# A helical minibinder against an archaeal Roadblock/LAMTOR2 domain protein

Target, a Roadblock/LAMTOR2 domain-containing protein from Archaea: MVEYLALEEVLDEIRSIPSVYEVTVVSRSGMHIAGDAPKGVHLETFVAMSAILLGAAETATGELKDKLQYVAIELTRGRMMLVSAGARALLVLTASKDVPTQDLAAKAKDFASKIAEKI

Starting minibinder, 71 residues: SNLTLKEQYDLLMKKLKKMAKEEKDKELKEKAEKLIAVFEGFYGVTTDEDNIKAIINGIKGVIKILEEANQ

Here is the predicted structure of the unmutated complex.
Amino acid sequence: MVEYLALEEVLDEIRSIPSVYEVTVVSRSGMHIAGDAPKGVHLETFVAMSAILLGAAETATGELKDKLQYVAIELTRGRMMLVSAGARALLVLTASKDVPTQDLAAKAKDFASKIAEKI
Amino acid sequence: SNLTLKEQYDLLMKKLKKMAKEEKDKELKEKAEKLIAVFEGFYGVTTDEDNIKAIINGIKGVIKILEEANQ
Repeated sequence: MVEYLALEEVLDEIRSIPSVYEVTVVSRSGMHIAGDAPKGVHLETFVAMSAILLGAAETATGELKDKLQYVAIELTRGRMMLVSAGARALLVLTASKDVPTQDLAAKAKDFASKIAEKI
Repeated sequence: SNLTLKEQYDLLMKKLKKMAKEEKDKELKEKAEKLIAVFEGFYGVTTDEDNIKAIINGIKGVIKILEEANQ
């Protein structure tokens, strides 16, 4: 209960960013932790598929001599971004395309670190 | 007392494949079949327990969608 409230305070900070539409905290095992899925999606498949996307990106790039920073998905009317939030979770954002991807990613990584501290 | 992750995957995937085969809505069937291919592909390459749990939860989610569509 107390950690959930502290987590929601971090989510409220993210939600205050004008370009951000929805924020979802997802376990690496594909379960909902906090936040809202985008309108019109089925929550259970959205969170499971988000965890699969990040895990698959990590798997696909695991033999590269590099470090995965984030997964960005460019849509016609928006952007979706997935970032590790520690070893057990990920942060999923939907956002407008008005902000450069790297600016959004820098903010997303900062918030993901705060989220990792709370879980 | 509980099923292993492999046992859970095997049971749920068998159920999902049967439901997708029997699904009469062509668009929904095609979406389910694409997801089955993704789950099988990732399950076949990952050894990470969290990834396997995410796959299992994805299968459960698709089953729920198919069940709700046919109520």

The site combined a largely nonpolar helical face of the target, from E44 to T59, with loops carrying R28 to M31, H42, A87 and R88. The binder's second helix laid L35, F39 and F42 along that face, while its third ran from the target's S29 loop to H42 and E44. All structures and outcomes here were predicted by computation, and none rests on a measurement of affinity. Replacements always refer to the binder.

## The third helix and its neighbours

The first mutant combined D50W and G61A in the third helix. D50 had rested against target R28, while G61 only grazed target E44 and T45. It ranked about level with the start, which was retained. W50 reached target R28, S29 and R88, and A61 settled against E44 and T45, but the backbone hydrogen bond between binder A54 and target S29 disappeared. The gains and the loss may have cancelled.

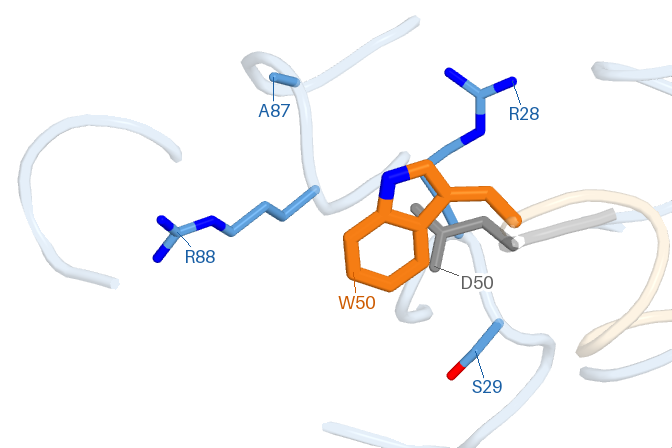
D50W beside target R28, S29, A87 and R88, with the old side chain gray, the new one orange and target residues blue. These views use one predicted model apiece and draw its polar contacts as dashes; only those that persist from model to model count as bonds in the text.

Next came F39M, N51S and N57F. F39 had covered target M49 and I52, N51 had brushed target R28, G55 and T59, and N57 had touched target M31 while hydrogen-bonding to the S29 backbone. The mutant ranked worse. It could not be placed reliably, but phenylalanine cannot supply the asparagine's hydrogen bond, which made N57F a reasonable suspect.

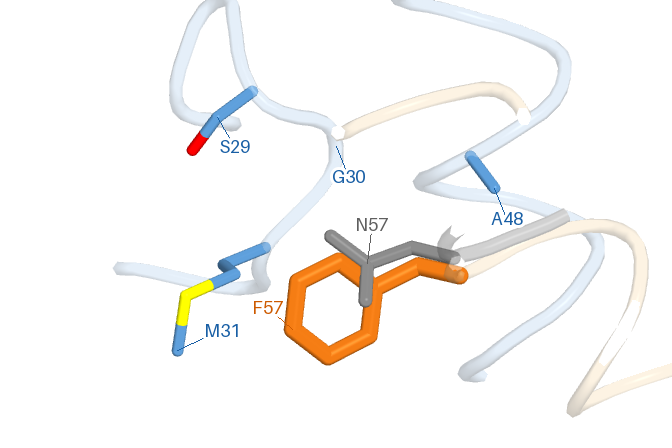
N57F with target S29, G30, M31 and A48.

K31E, N51F and G61A altered a second-helix lysine with no persistent target contact and two residues that touched the target only lightly. Together they were computed to be unfavorable, and the binding geometry was uncertain. A ring at position 51 may have been too bulky, though its effect was not isolated.

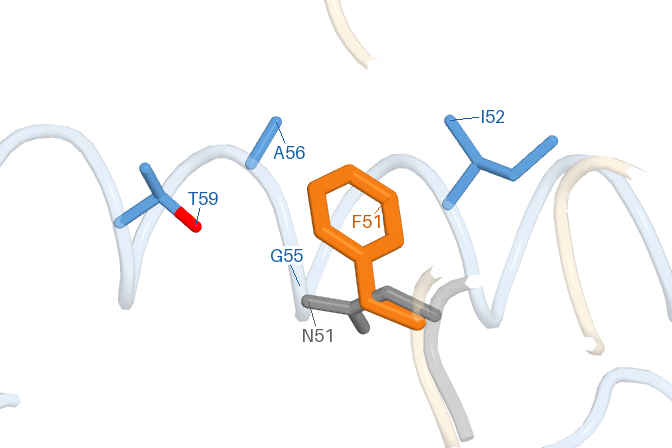
N51F near target I52, G55, A56 and T59.

K53E, A54L and K64Y involved both ends of the third helix. K53 and A54 had lain against target S29, and K64 had formed a salt bridge with target E44. This mutant ranked far worse, with no dependable model of the complex. Leucine probably crowded a spot where the two backbones met, and tyrosine lacked the charge to pair with E44.

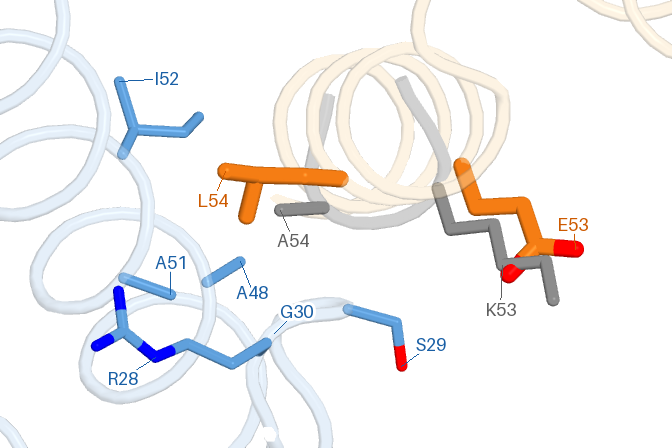
A54L and K53E with target R28, S29, G30, A48, A51 and I52.

Another mutant carried N57G, K64Q and E68V. N57 had engaged target S29 and M31, and K64 target E44, whereas E68 had no regular partner. The combination ranked worse and left the binder's placement in doubt. Removing the side chains behind both a hydrogen bond and a salt bridge was a plausible cause, and glycine may also have loosened the helix.

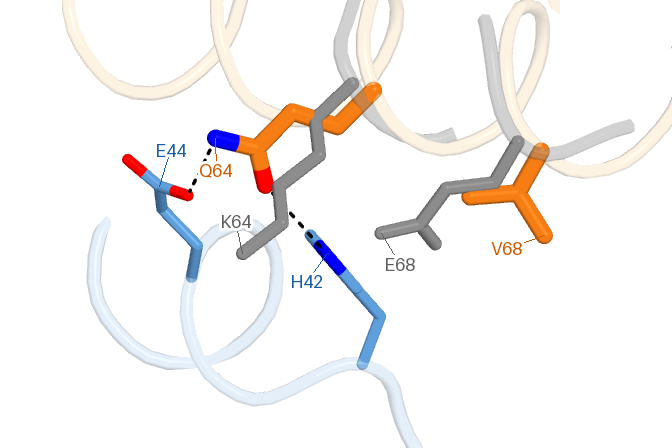
K64Q and E68V with target H42 and E44.

F42P, K64N and I65H were tried together. Binder F42 had covered target I52, G55 and A56, K64 had paired with target E44, and I65 had met target H42 and T45. The set was computed to be strongly unfavorable. No trustworthy arrangement emerged, but proline would be expected to disrupt the second helix while removing a broad nonpolar contact, on top of the missing lysine charge.

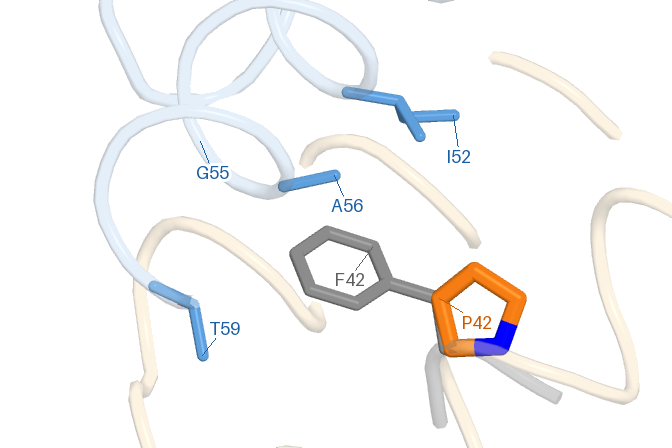
F42P opposite target I52, G55, A56 and T59.

D50Y and A54F put aromatic rings where the binder had touched target R28 and S29, respectively. The result ranked far worse, and its orientation on the target was unresolved. Since tryptophan had been tolerated at position 50 in the first mutant, suspicion fell mainly on A54F, at a position that seemed to have little room.

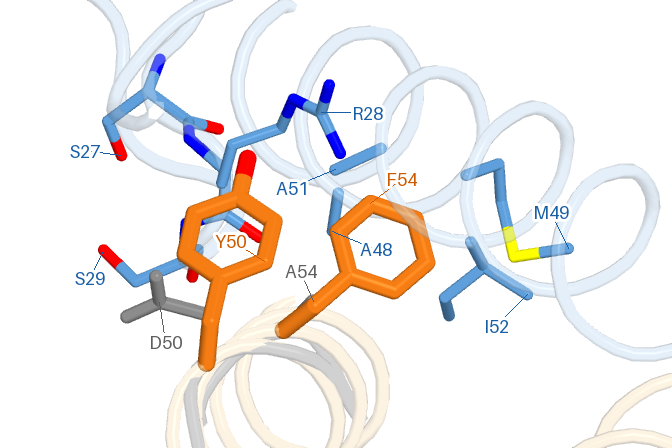
A54F and D50Y laid onto the earlier design's pose, with target S27 to S29, A48, M49, A51 and I52.

In the mutant with A54S, G58D and I65Y, the old residues had been bonded to target S29, lightly touching target T45 and A48, and seated against target H42 and T45, respectively. It too ranked far worse, without a convincing docked structure. Aspartate may have pushed a charge into a tight, mostly nonpolar gap, although either other replacement could have contributed.

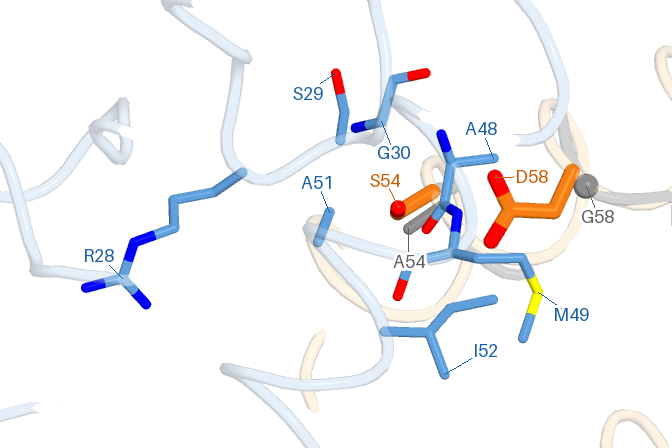
A54S and G58D laid onto the earlier design's pose, with target R28 to G30, A48, M49, A51 and I52.

## Around target T45 and M49

Still on the starting sequence, L35K, K53M and G61A were combined. L35 had contacted target M49, K53 target S29, and G61 had skimmed target E44 and T45. The mutant ranked better and became the best design so far. K35 had no lasting contact, M53 stayed against S29, and A61 fitted onto E44 and T45. Alanine plausibly filled a small gap and steadied the helix, but it had also appeared in a neutral and an unfavorable mutant, so it could not take sole credit.

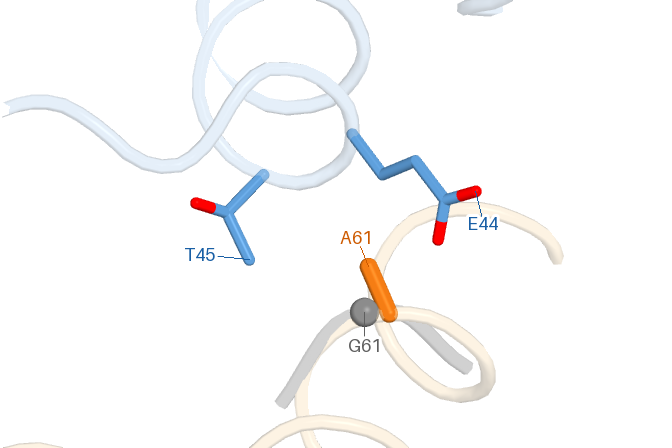
G61A beside target E44 and T45.

On this background, M53K restored the lysine beside target S29, and I65T replaced the isoleucine lying against target H42 and T45. The pair was computed to be unfavorable. K53 still met S29, but T65 scarcely reached its two partners. Thinner nonpolar contact at position 65 was a likely reason, though methionine at 53 may have mattered too.

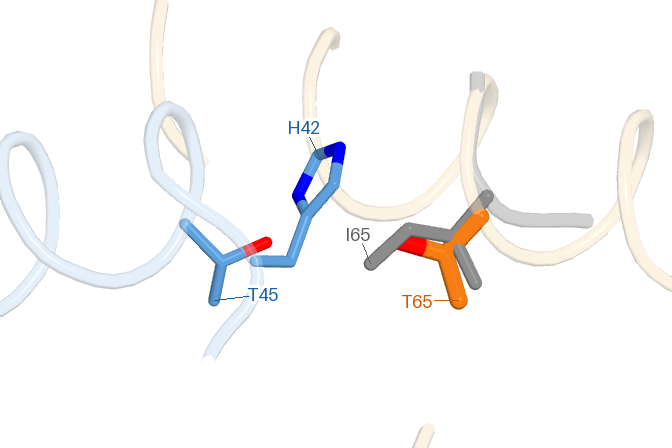
I65T with target H42 and T45.

## The helical face around target I52 and the binder behind it

L3E and L28I changed binder residues without stable target contacts, and were accompanied by N51F, whose asparagine had just reached target G55 and T59. Against the best design so far, this ranked far worse. F51 spread over target I52, G55 and A56, while binder F42 lost I52 and G55, and binder I65 lost target T45. The new ring apparently competed for a surface that F42 already covered.

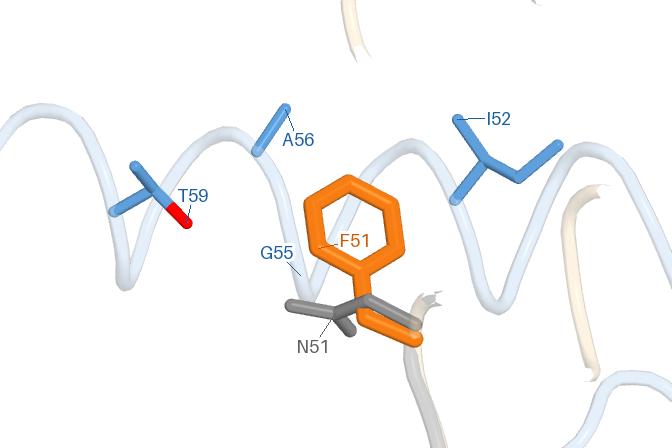
N51F against target I52, G55, A56 and T59.

N51Q and I55F enlarged the same asparagine and an isoleucine that touched target I52. The computed effect was strongly unfavorable. Q51 only brushed target G55, F55 kept I52, and binder K35 picked up target T45 and M49. Once again F42 came away from I52 and G55, and I65 from T45, suggesting that extra bulk here shifted the binder's seating.

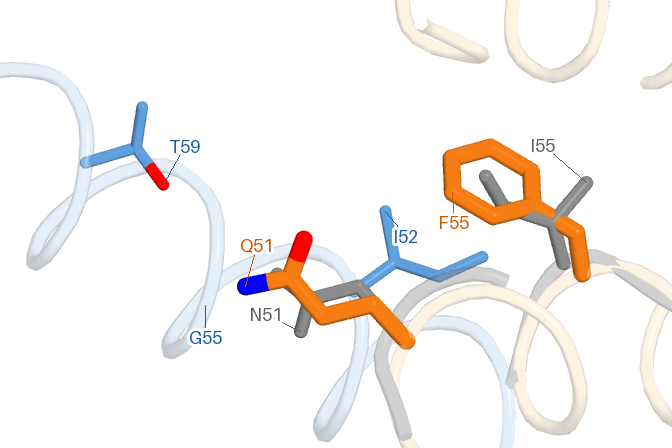
N51Q and I55F with target I52, G55 and T59.

F39M and I65V replaced the ring over target M49 and I52 and the isoleucine at target H42 and T45. This mutant ranked better, and both replacements were carried forward. M39 retained both partners, while V65 kept only H42. With no contact gained, the reason was unclear, though a flexible methionine may have fitted more easily. The result also suggested that the earlier setback involving F39M owed more to its companions.

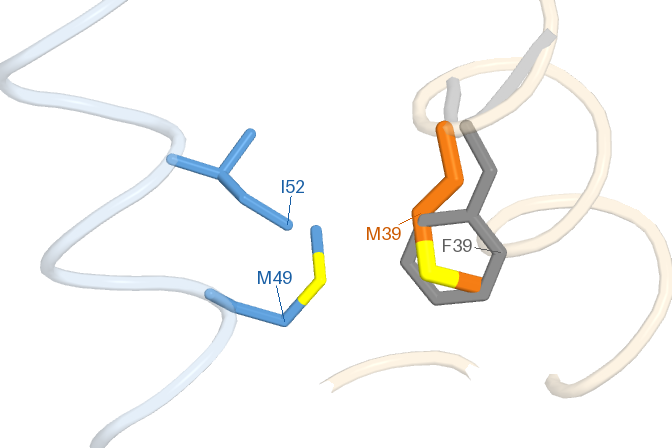
F39M with target M49 and I52.

L11I, in the first helix, and I59S, in the third, changed residues that had no consistent contact with the target. The pair was computed to be favorable and joined the best design so far. Neither new residue engaged the target, so their contacts did not explain the gain. An adjustment in how the binder's helices sat together was one possibility.

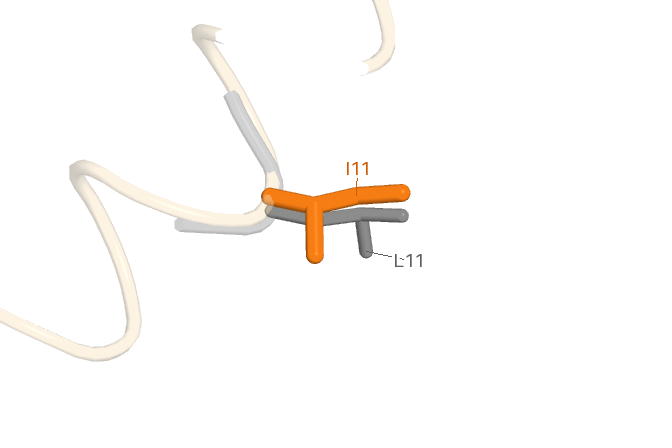
L11I, with no target residue near enough to be drawn.

K35N, N51H and I55M followed. K35 had lightly touched target T45 and M49, N51 had grazed target G55 and T59, and I55 had rested on target I52. The mutant ranked far worse. N35 met M49, H51 met G55 and M55 kept I52, while binder M39 gained contact with M49 and binder V38 lost it. These contacts offered no clear cause, but the result fitted the pattern of poorer ranking whenever position 51 grew.

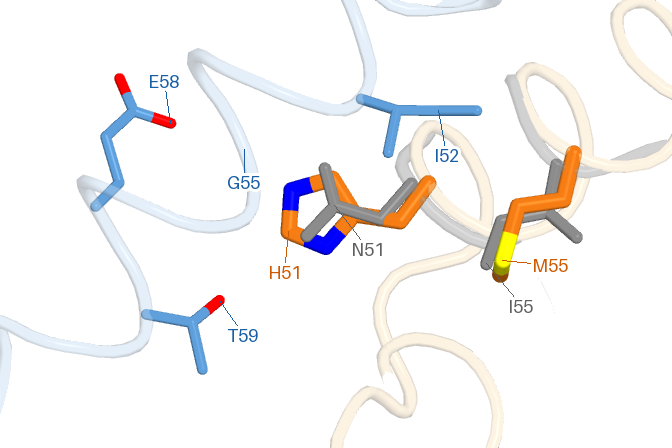
N51H and I55M with target I52, G55, E58 and T59.

## The target's S29 and R88 loops

D50S and A54V changed an aspartate that by now both touched target R28 and formed a salt bridge with target R88, and the alanine bonded to the target S29 backbone. They were computed to be strongly unfavorable, and no reliable binding mode was found. Serine removed the charge, and branched valine probably hindered the close approach of the backbones.

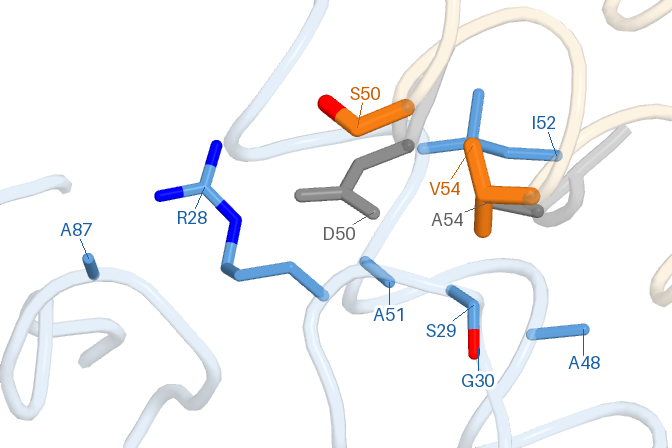
A54V and D50S with target R28 to G30, A48, A51, I52 and A87.

## The whole interface

The best design overall carried L11I, L35K, F39M, K53M, I59S, G61A and I65V: SNLTLKEQYDILMKKLKKMAKEEKDKELKEKAEKKIAVMEGFYGVTTDEDNIMAIINGSKAVIKVLEEANQ

It ranked far better than the start, and its interface was predicted with confidence.

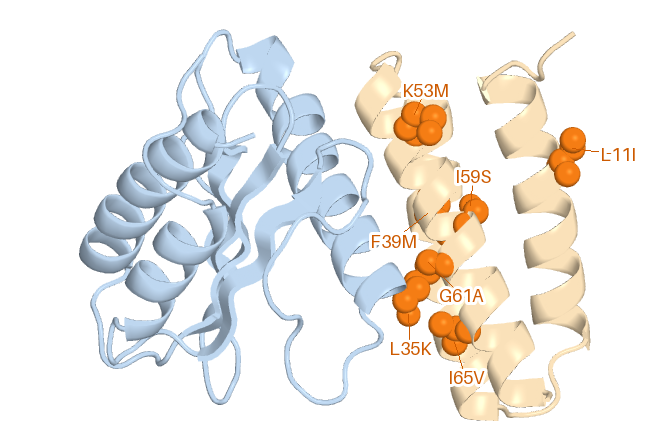
The final complex, with the target pale blue, the binder pale orange and side chains that differ from the start as orange spheres.

The predictions favored a nonpolar cover for the target helix: binder V38 on target M49, M39 and I55 on target I52, and the F42 ring across target I52, G55, A56 and T59. At the target's S29 loop they favored a small A54, allowing a hydrogen bond between backbones, with N57 supplying another and M53 alongside. Compact nonpolar A61 and V65 met the target's H42, E44 and T45 patch. Complementary charges flanked the interface, binder D50 with target R88 and binder K64 with target E44.

The changes to avoid, by the same predictions, were larger side chains at binder positions 51, 54 and 55, a charge at 58, proline at 42, polar residues at 65, and loss of the N57 amide or K64 charge. Each was tested only alongside other replacements, so these remained inferences. The most consistent was to leave room at positions 51 and 54, since every mutant that enlarged either ranked worse, even when the new side chain gained contacts of its own.